# Side-chain replacements in a nanobody against an Arm DNA-binding domain-containing protein

The target was an Arm DNA-binding domain-containing protein from Sphingomonadaceae, possibly just one domain of it.

Target sequence: MVLTDTAIRNAKPADKPYKVTDSQGLYLLVNPRGSKLWRIKYRIDGVERKLSLGAYPEITLAEARAARDVKRRSKGTPDRRRRGTPFSDNMMLVC

Starting nanobody, numbered sequentially along the chain: DVQLQASGGGSVQAGGSLRLSCVASQNISSLIDMGWYRQVPGSQRERVALIDSVGTNYAGSVEGRFTISRDNAKNSIYLQMNNLKPEDSAVYYCRALRFREYWGQGTQVTVSS

Predicted structure:
């Protein structure tokens, strides 16, 4: 399932932290005190890592998705098609 | 926009050491990761080392010889390169991520046998 801004705004604090998942490794952590923190789950060399991105709404849903996409694309694996999540270098312009 | 300035490249004999530096124009604590990539003419750019708030990652060919580090106060990352080999000769690029990818201009490393 993917997030919407409405779903994020309606996500109420609970007694324990909980996750609201977007897609492709992006989720929002809702803390008991009301903070909403973006996390990116990604894999590198077969190891899963969870990266803190920052808080909603200072970081918008669109920005969080952009960061996810860039992180997935840029994990050091060659990008022969410039898509997917292989461990590849992003192809930079070579002048 | 984040601007990156890489430096510290040069020529060295095999077995030698170099330390690369990359200075960011903005507070690096707001970036989701930084790292070093290298490119030999005619080849694709390849990952050398990454550092983020979770930890570090190294390409297998450099593990144990290279060390990436971060200094938030100086908005810099470093690559300590020890026991250099001719195969390490390349242009080394600093890269940073936030909502997009940012690249430095690169610094040449040449290792002669």
């Amino acid at each position: 399932m993917v997030l919407t801004d409405t779903a994020i705004r309606n996500a109420k604090p609970a007694d324990k932290p909980y996750k609201v998942t977007d897609s492709q490794g992006l989720y929002l952590l809702v803390n008991p005190r009301g903070s909403k923190l973006w996390r990116i789950k990604y894999r590198i060399d077969g190891v899963e890592r969870k990266l803190s991105l920052g808080a909603y709404p200072e970081i918008t849903l669109a920005e969080a998705r952009a960061a996810r996409d860039v992180k997935r694309r840029s994990k050091g694996t060659p990008d022969r098609r410039r898509r997917g999540t292989p461990f590849s270098d992003n192809m930079m312009l070579v002048c | 926009d984040v601007q990156l300035q890489a430096s510290g490249g040069g020529s060295v004999q095999a077995g030698g050491s170099l330390r690369l530096s990359c200075v960011a124009s903005q507070n690096i604590s707001s970036l989701i990761d930084m790292g070093w990539y290298r490119q030999v003419p005619g080849s694709q750019r390849e990952r050398v080392a990454l550092i983020d708030s979770v930890g570090t990652n190294y390409a297998g060919s450099v593990e144990g010889r290279f060390t990436i580090s971060r200094d938030n106060a100086k908005n810099s990352i470093y690559l300590q390169m020890n026991n250099l080999k001719p195969e390490d000769s390349a242009v080394y690029y600093c890269r940073a991520l936030r909502f997009r990818e940012y690249w430095g201009q690169g610094t040449q490393v040449t290792v002669s046998s």

All structures and binding outcomes here were computed, and none rests on an experimental measurement.

## Step 1: L97I

In the starting design, the first to serve as the current lead, CDR3 residue Leu97 rested against the target's Val70, Lys71 and Ser74. Its replacement with isoleucine was predicted to leave binding essentially unchanged and was not kept. The pose shifted, and Ile97 held Val70 and Lys71 but lost Ser74. Either branched hydrocarbon apparently suited this helical surface.

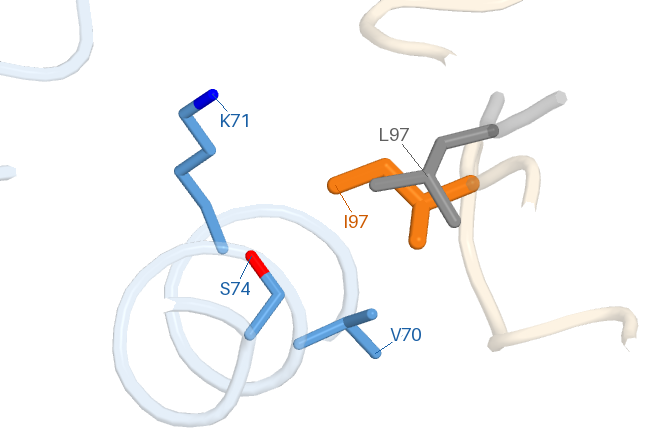
L97I beside target Val70, Lys71 and Ser74, with the old side chain gray, the new one orange and target residues blue. In every panel, a dashed line is a polar contact in that particular model; some don't hold up in repeat predictions, and the text doesn't count them.

## Step 2: E101L

Glu101, also in CDR3, only grazed the target's Val70 and Ser74. Leucine here was predicted to weaken binding sharply, and no reliable pose emerged. Such light contacts did not explain so large a loss, though the negative charge may have mattered against a target rich in arginine and lysine.

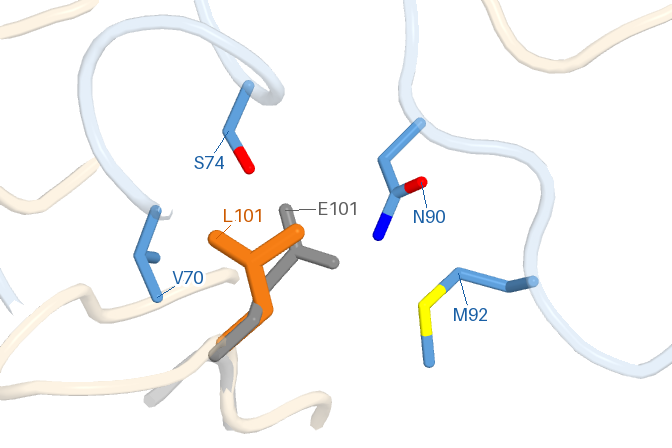
E101L laid onto the earlier design's pose, near target Val70, Ser74, Asn90 and Met92.

## Step 3: E101K

The same glutamate, at the fringe of target Val70 and Ser74, was next changed to lysine. This charge reversal was predicted to weaken binding. Lys101 found no stable partner, the binder moved, and its Arg47 lost a salt bridge to target Asp45. The result again suggested that an acid was useful here.

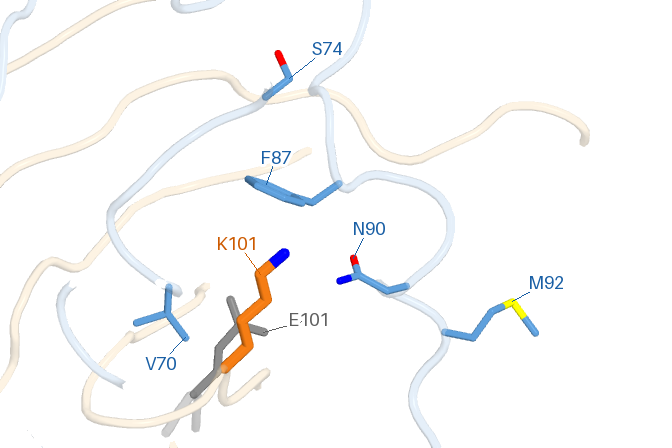
E101K with target Val70, Ser74, Phe87, Asn90 and Met92.

## Step 4: F99R

The ring of CDR3 residue Phe99 lay against the target's Ile59, Glu63 and Ala67. With arginine in its place, predicted binding weakened greatly. The complex could not be modelled with confidence, so new contacts were unknown. A long, positively charged side chain may have been poorly tolerated on this partly nonpolar patch, despite the nearby glutamate.

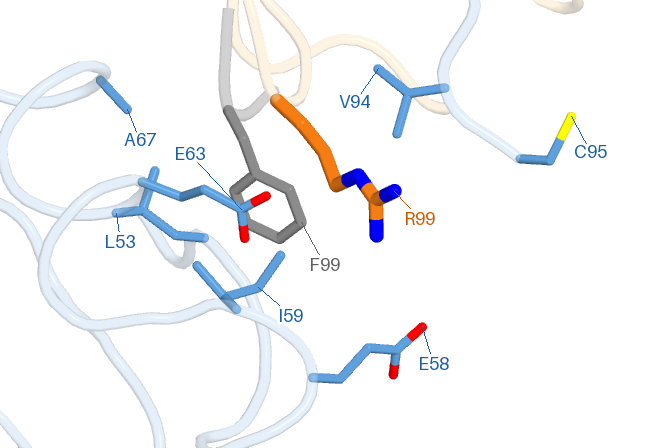
F99R among target residues including Leu53, Ile59, Glu63 and Ala67.

## Step 5: D52V

Asp52 in CDR2 hydrogen-bonded to target Tyr42, leaned on Leu51 and formed a salt bridge with Lys71. Valine was predicted to weaken binding severely, leaving no trustworthy pose. It could supply neither polar interaction, which probably made it a poor neighbour for the tyrosine hydroxyl and lysine amine. The starting design remained the current lead.

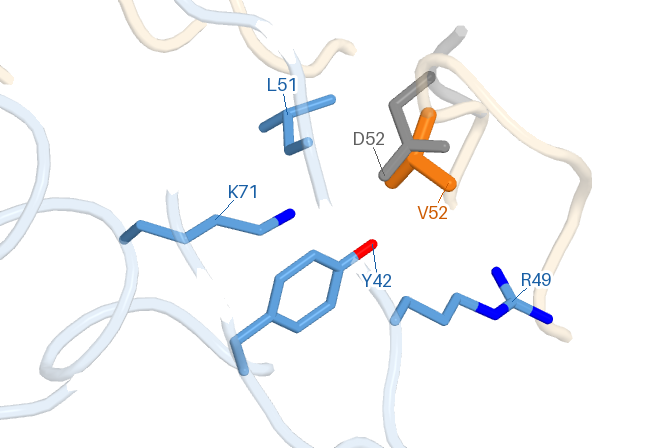
D52V placed on the earlier design's pose, with target Tyr42, Arg49, Leu51 and Lys71.

## Step 6: D33E

Asp33 in CDR1 also formed a salt bridge with target Lys71. Lengthening it to glutamate was predicted to strengthen binding, and this variant became the current lead. Glu33 kept the bridge and added a hydrogen bond to target Ser74. The extra methylene probably let the carboxylate reach both partners.

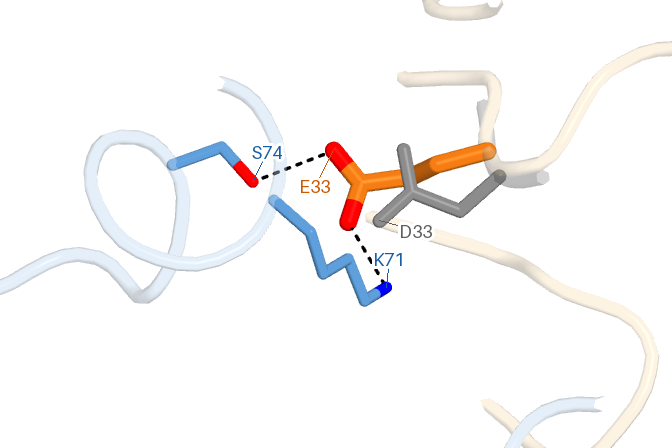
D33E next to target Lys71 and Ser74.

## Step 7: N57R

In CDR2, Asn57 sat against target Ile44 and hydrogen-bonded to Asp45. The arginine replacement was predicted to weaken binding relative to the current lead. In a shifted pose, Arg57 lay on target Phe87 instead of pairing with Asp45. The binder's Ile32 gained contact with target Leu53, but its Thr56 lost a backbone hydrogen bond to target Arg49. Arginine was perhaps too long for the space asparagine had filled.

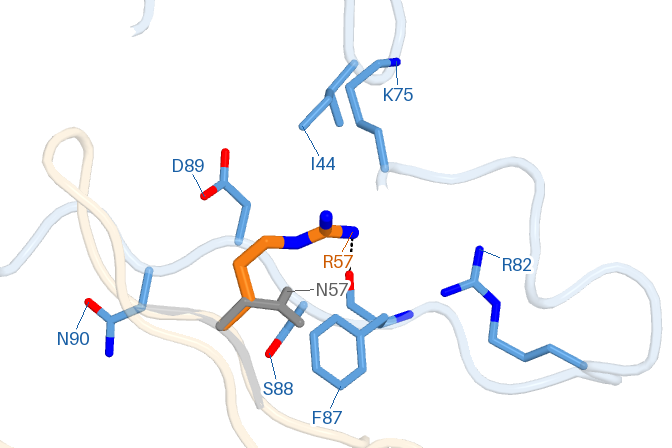
N57R with the old binder laid onto the new pose, near target residues including Ile44, Arg82, Phe87 and Asp89.

## Step 8: D52W

Tryptophan was then tried in place of Asp52, the partner of target Tyr42, Leu51 and Lys71. Weaker binding was predicted. Trp52 retained only Leu51 and the pose changed: binder Val54 came off target Arg49 and Leu51, while binder Ile32 traded target Ala67 for Leu53. Like valine, tryptophan removed a small polar group, and its bulk may also have displaced the loop.

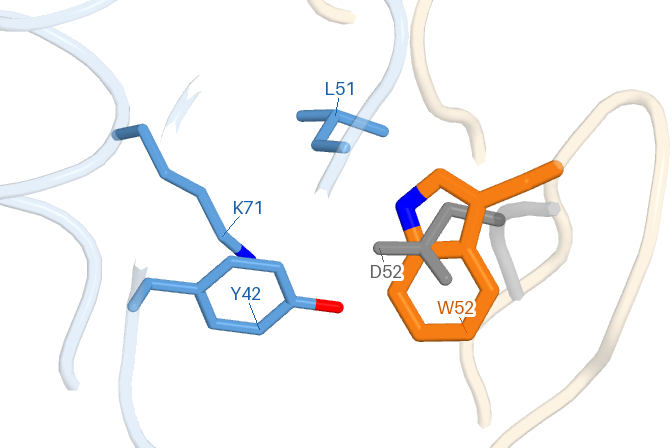
D52W with target Tyr42, Leu51 and Lys71.

## Step 9: R98L

Arg98 in CDR3 made only glancing contact with the target's Ala67 and Val70. Exchanging it for leucine was predicted to weaken binding, so arginine stayed. Leu98 brushed the same two residues just as lightly, and the contacts offered no explanation.

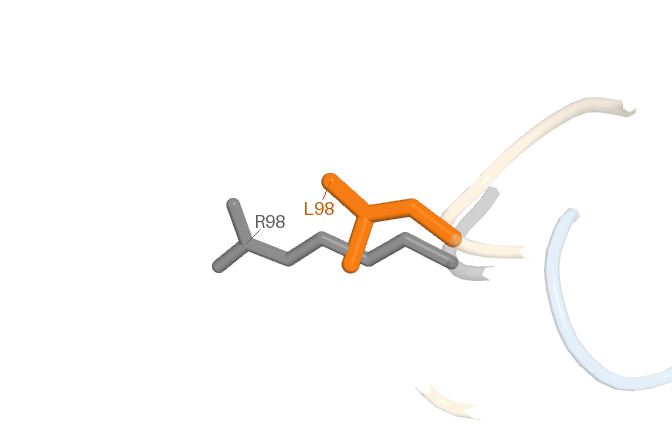
R98L, with no target residue near enough to be drawn.

## Step 10: L50G

Leu50 in CDR2 was only just in touch with target Ile44 and Ser74. Removing its side chain was predicted to weaken binding. Gly50 had no lasting contact, and as the pose moved, binder Asn57 lost its hydrogen bond to target Asp45, although binder Ile32 picked up target Leu53. Leucine may have been supporting CDR2, which glycine would leave more flexible.

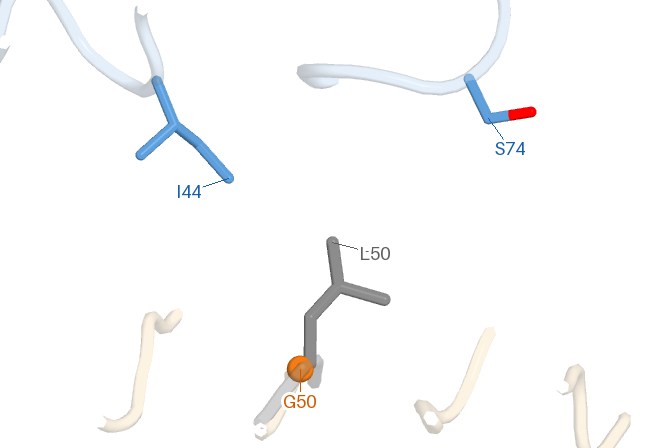
L50G near target Ile44 and Ser74.

## Step 11: V54E

Val54 in CDR2 lay against Arg49 and Leu51 on a target strand. Glutamate here was predicted to strengthen binding and joined D33E in the current lead. Glu54 pressed against target Lys50 and hydrogen-bonded to target Ser52, a bond that valine's side chain could not make and a plausible source of the gain.

The pose shifted too. Binder Ile32 exchanged target Ala67 for Leu53, and binder Arg95 gained a hydrogen bond to target Ser74. Binder Asp52 lost its bonds to target Tyr42 and Lys71, so these were apparently dispensable in the new arrangement.

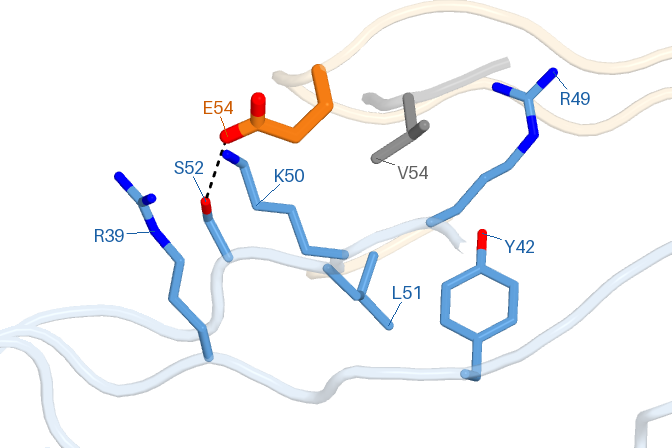
V54E with target Arg39, Tyr42, Arg49, Lys50, Leu51 and Ser52.

## Step 12: I32F

Ile32 in CDR1 contacted the target's Leu51 and Leu53. Replacement with phenylalanine was predicted to strengthen binding substantially, and it was carried forward with D33E and V54E. Phe32 gave up Leu51 but spanned Leu53, Ile59 and Ala67. Its broad ring likely covered this hydrophobic patch between strand, loop and helix more fully than isoleucine could.

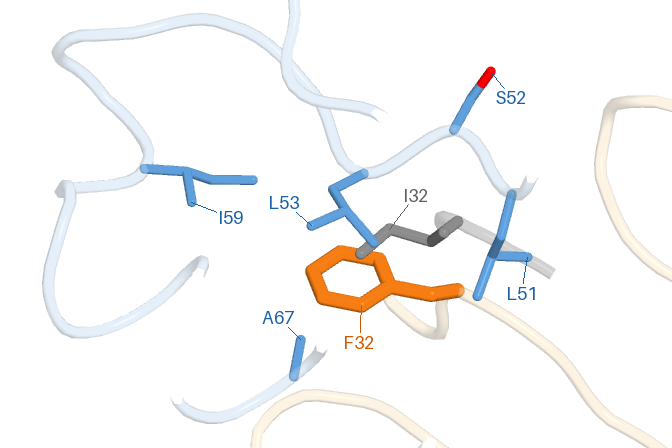
I32F among target Leu51, Ser52, Leu53, Ile59 and Ala67.

## Step 13: E54W

Binder Glu54, which rested on target Lys50 and hydrogen-bonded to target Ser52, was changed to tryptophan. Predicted binding held about level, and the current lead kept glutamate. Trp54 preserved both interactions and added target Arg39, while the pose shifted and binder Phe32 lost target Ile59. The shared Lys50 and Ser52 contacts therefore seemed more important than negative charge.

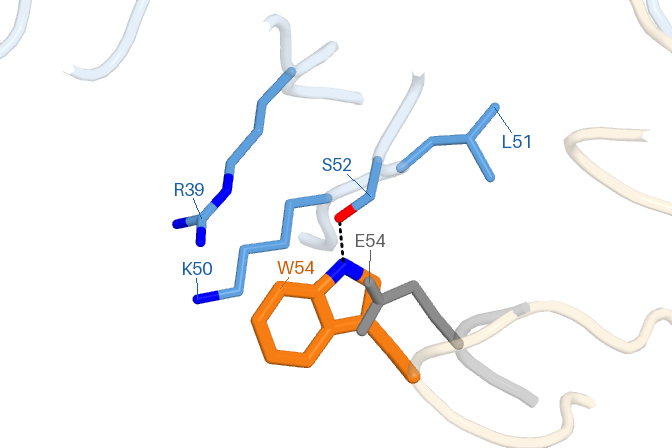
E54W beside target Arg39, Lys50, Leu51 and Ser52.

## Step 14: S53Q

The binder's Ser53, in CDR2, scarcely reached the target's Ser52. Glutamine was predicted to make no real difference to binding and was not adopted. Despite a change in pose, Gln53 made the same faint contact, suggesting that the extra length had little to engage.

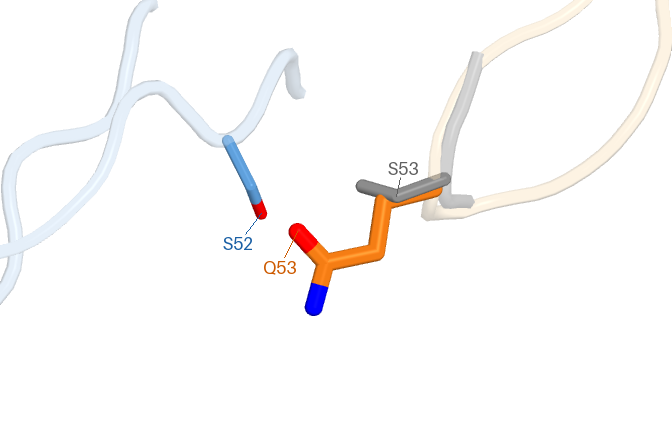
S53Q near target Ser52.

## Step 15: E101D

In the current lead, binder Glu101 rested on target Val70. Shortening it to aspartate was predicted to preserve binding at about the same strength, and glutamate stayed. Asp101 still met Val70 in a shifted pose. Together with the leucine and lysine results, this suggested that charge counted for more than length, although neither acid showed a salt bridge.

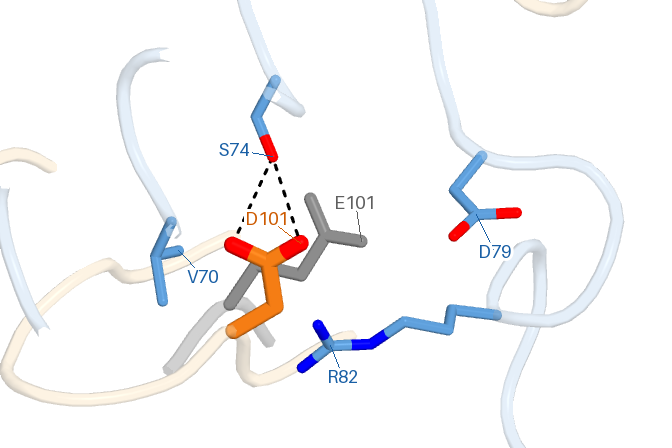
E101D with target Val70, Ser74, Asp79 and Arg82.

## Step 16: R95K

Arg95 in CDR3 hydrogen-bonded to target Ser74. With lysine, binding was predicted to be neither stronger nor weaker to any clear degree, so the current lead stood. Lys95 kept that bond, and the pose moved so that binder Thr56 regained its backbone hydrogen bond to target Arg49. Either long, basic donor appeared adequate.

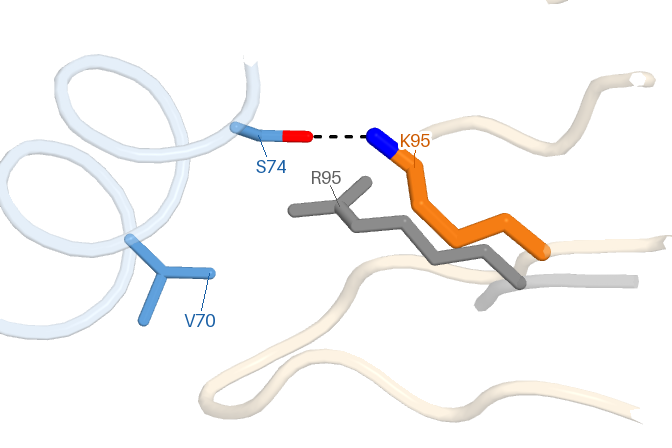
R95K beside target Val70 and Ser74.

## Step 17: F32V

Binder Phe32, spanning target Leu53, Ile59 and Ala67, was cut down to valine. The replacement was predicted to weaken binding. The pose shifted and Val32 touched Leu51 and Leu53, much as isoleucine had. It was probably too short to bridge across to Ile59 and Ala67 as well.

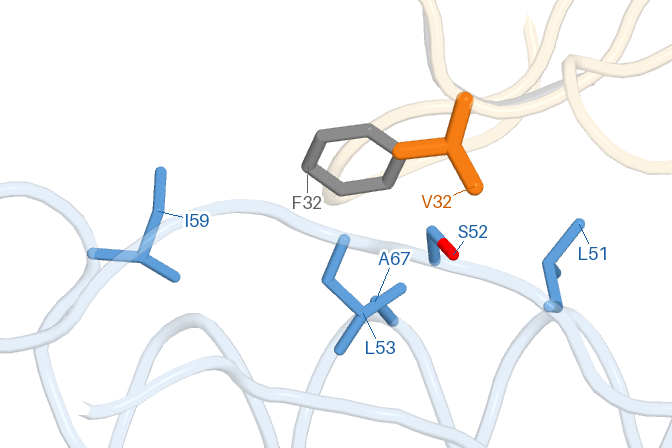
F32V with target Leu51, Ser52, Leu53, Ile59 and Ala67.

## Step 18: F99S

By this point, binder Phe99 lay on target Ile59 and Glu63. Serine was predicted to leave binding roughly where it was and was not retained. In an altered pose, Ser99 merely skimmed target Glu63, Ala66, Ala67 and Val70. The ring thus seemed dispensable here, and the earlier loss with arginine may have reflected its charge or length, though that was tested before Phe32 was present.

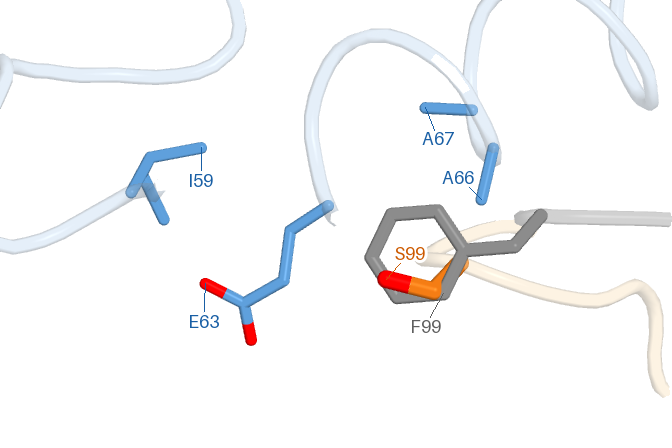
F99S near target Ile59, Glu63, Ala66 and Ala67.

## Step 19: F32M

Methionine was tried in place of binder Phe32, on the patch formed by target Leu53, Ile59 and Ala67. It was predicted to weaken binding. Met32 reached target Ile40, Leu51, Leu53 and Ala67 but missed Ile59. In the shifted pose, target Arg49 gained a salt bridge with binder Asp52 and a backbone hydrogen bond with Thr56, while binder Arg95 came close to the like charge of target Lys71. That repulsion, or a flexible chain fitting less snugly than a flat ring, may have outweighed the added contacts.

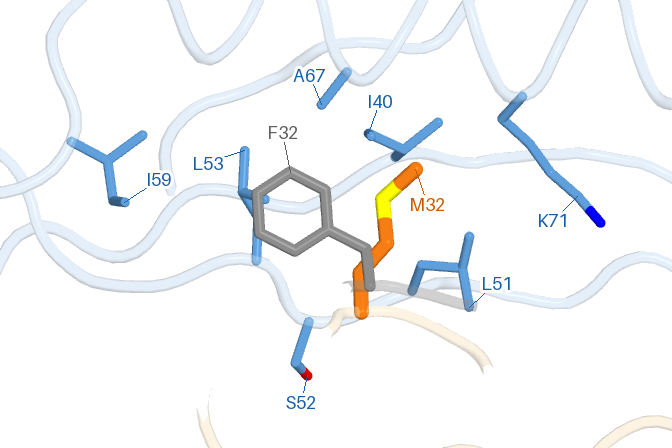
F32M among target residues including Ile40, Leu51, Leu53, Ile59 and Ala67.

## The resulting design

The best design overall combined I32F, D33E and V54E. It was predicted to bind far more strongly than the starting nanobody, with a confidently modelled interface.

Final sequence: DVQLQASGGGSVQAGGSLRLSCVASQNISSLFEMGWYRQVPGSQRERVALIDSEGTNYAGSVEGRFTISRDNAKNSIYLQMNNLKPEDSAVYYCRALRFREYWGQGTQVTVSS

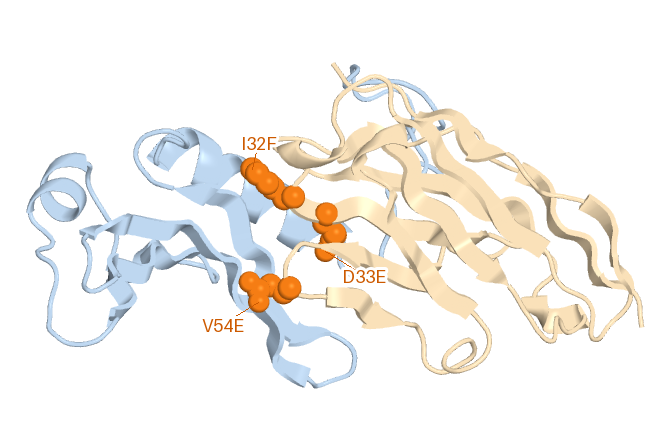
The whole final complex, with the target pale blue, the binder pale orange and the side chains that differ from the start as orange spheres.

## What this target wants from a binder

Above all, the predictions favored phenylalanine at binder position 32, covering target Leu53, Ile59 and Ala67. Beside it they favored glutamate at 33, which kept its salt bridge with target Lys71 in the final model, though not its bond to Ser74. At binder position 54, they favored a residue able to lie on target Lys50 and hydrogen-bond to Ser52, with glutamate and tryptophan serving equally.

Along the target helix, the models accepted leucine or isoleucine at binder position 97 against Val70 and Lys71, arginine or lysine at 95 for Ser74, and either acid at 101 beside Val70. Binder positions 53 and 99 tolerated glutamine and serine, respectively.

The predictions also favored keeping the binder's Leu50, Asp52, Asn57 and Arg98. In the final model, Asp52 met target Leu51, and Asn57 met target Ile44 and Arg49. The binder's framework contributed through Arg47, paired with target Asp45, and Tyr93, hydrogen-bonded to target Arg83, although binder Arg45 sat near that same positive charge.

The choices to avoid, by these predictions, were aliphatic side chains at binder position 32, valine or tryptophan at 52, arginine at 57 or 99, glycine at 50, leucine at 98, and loss of the acid at 101.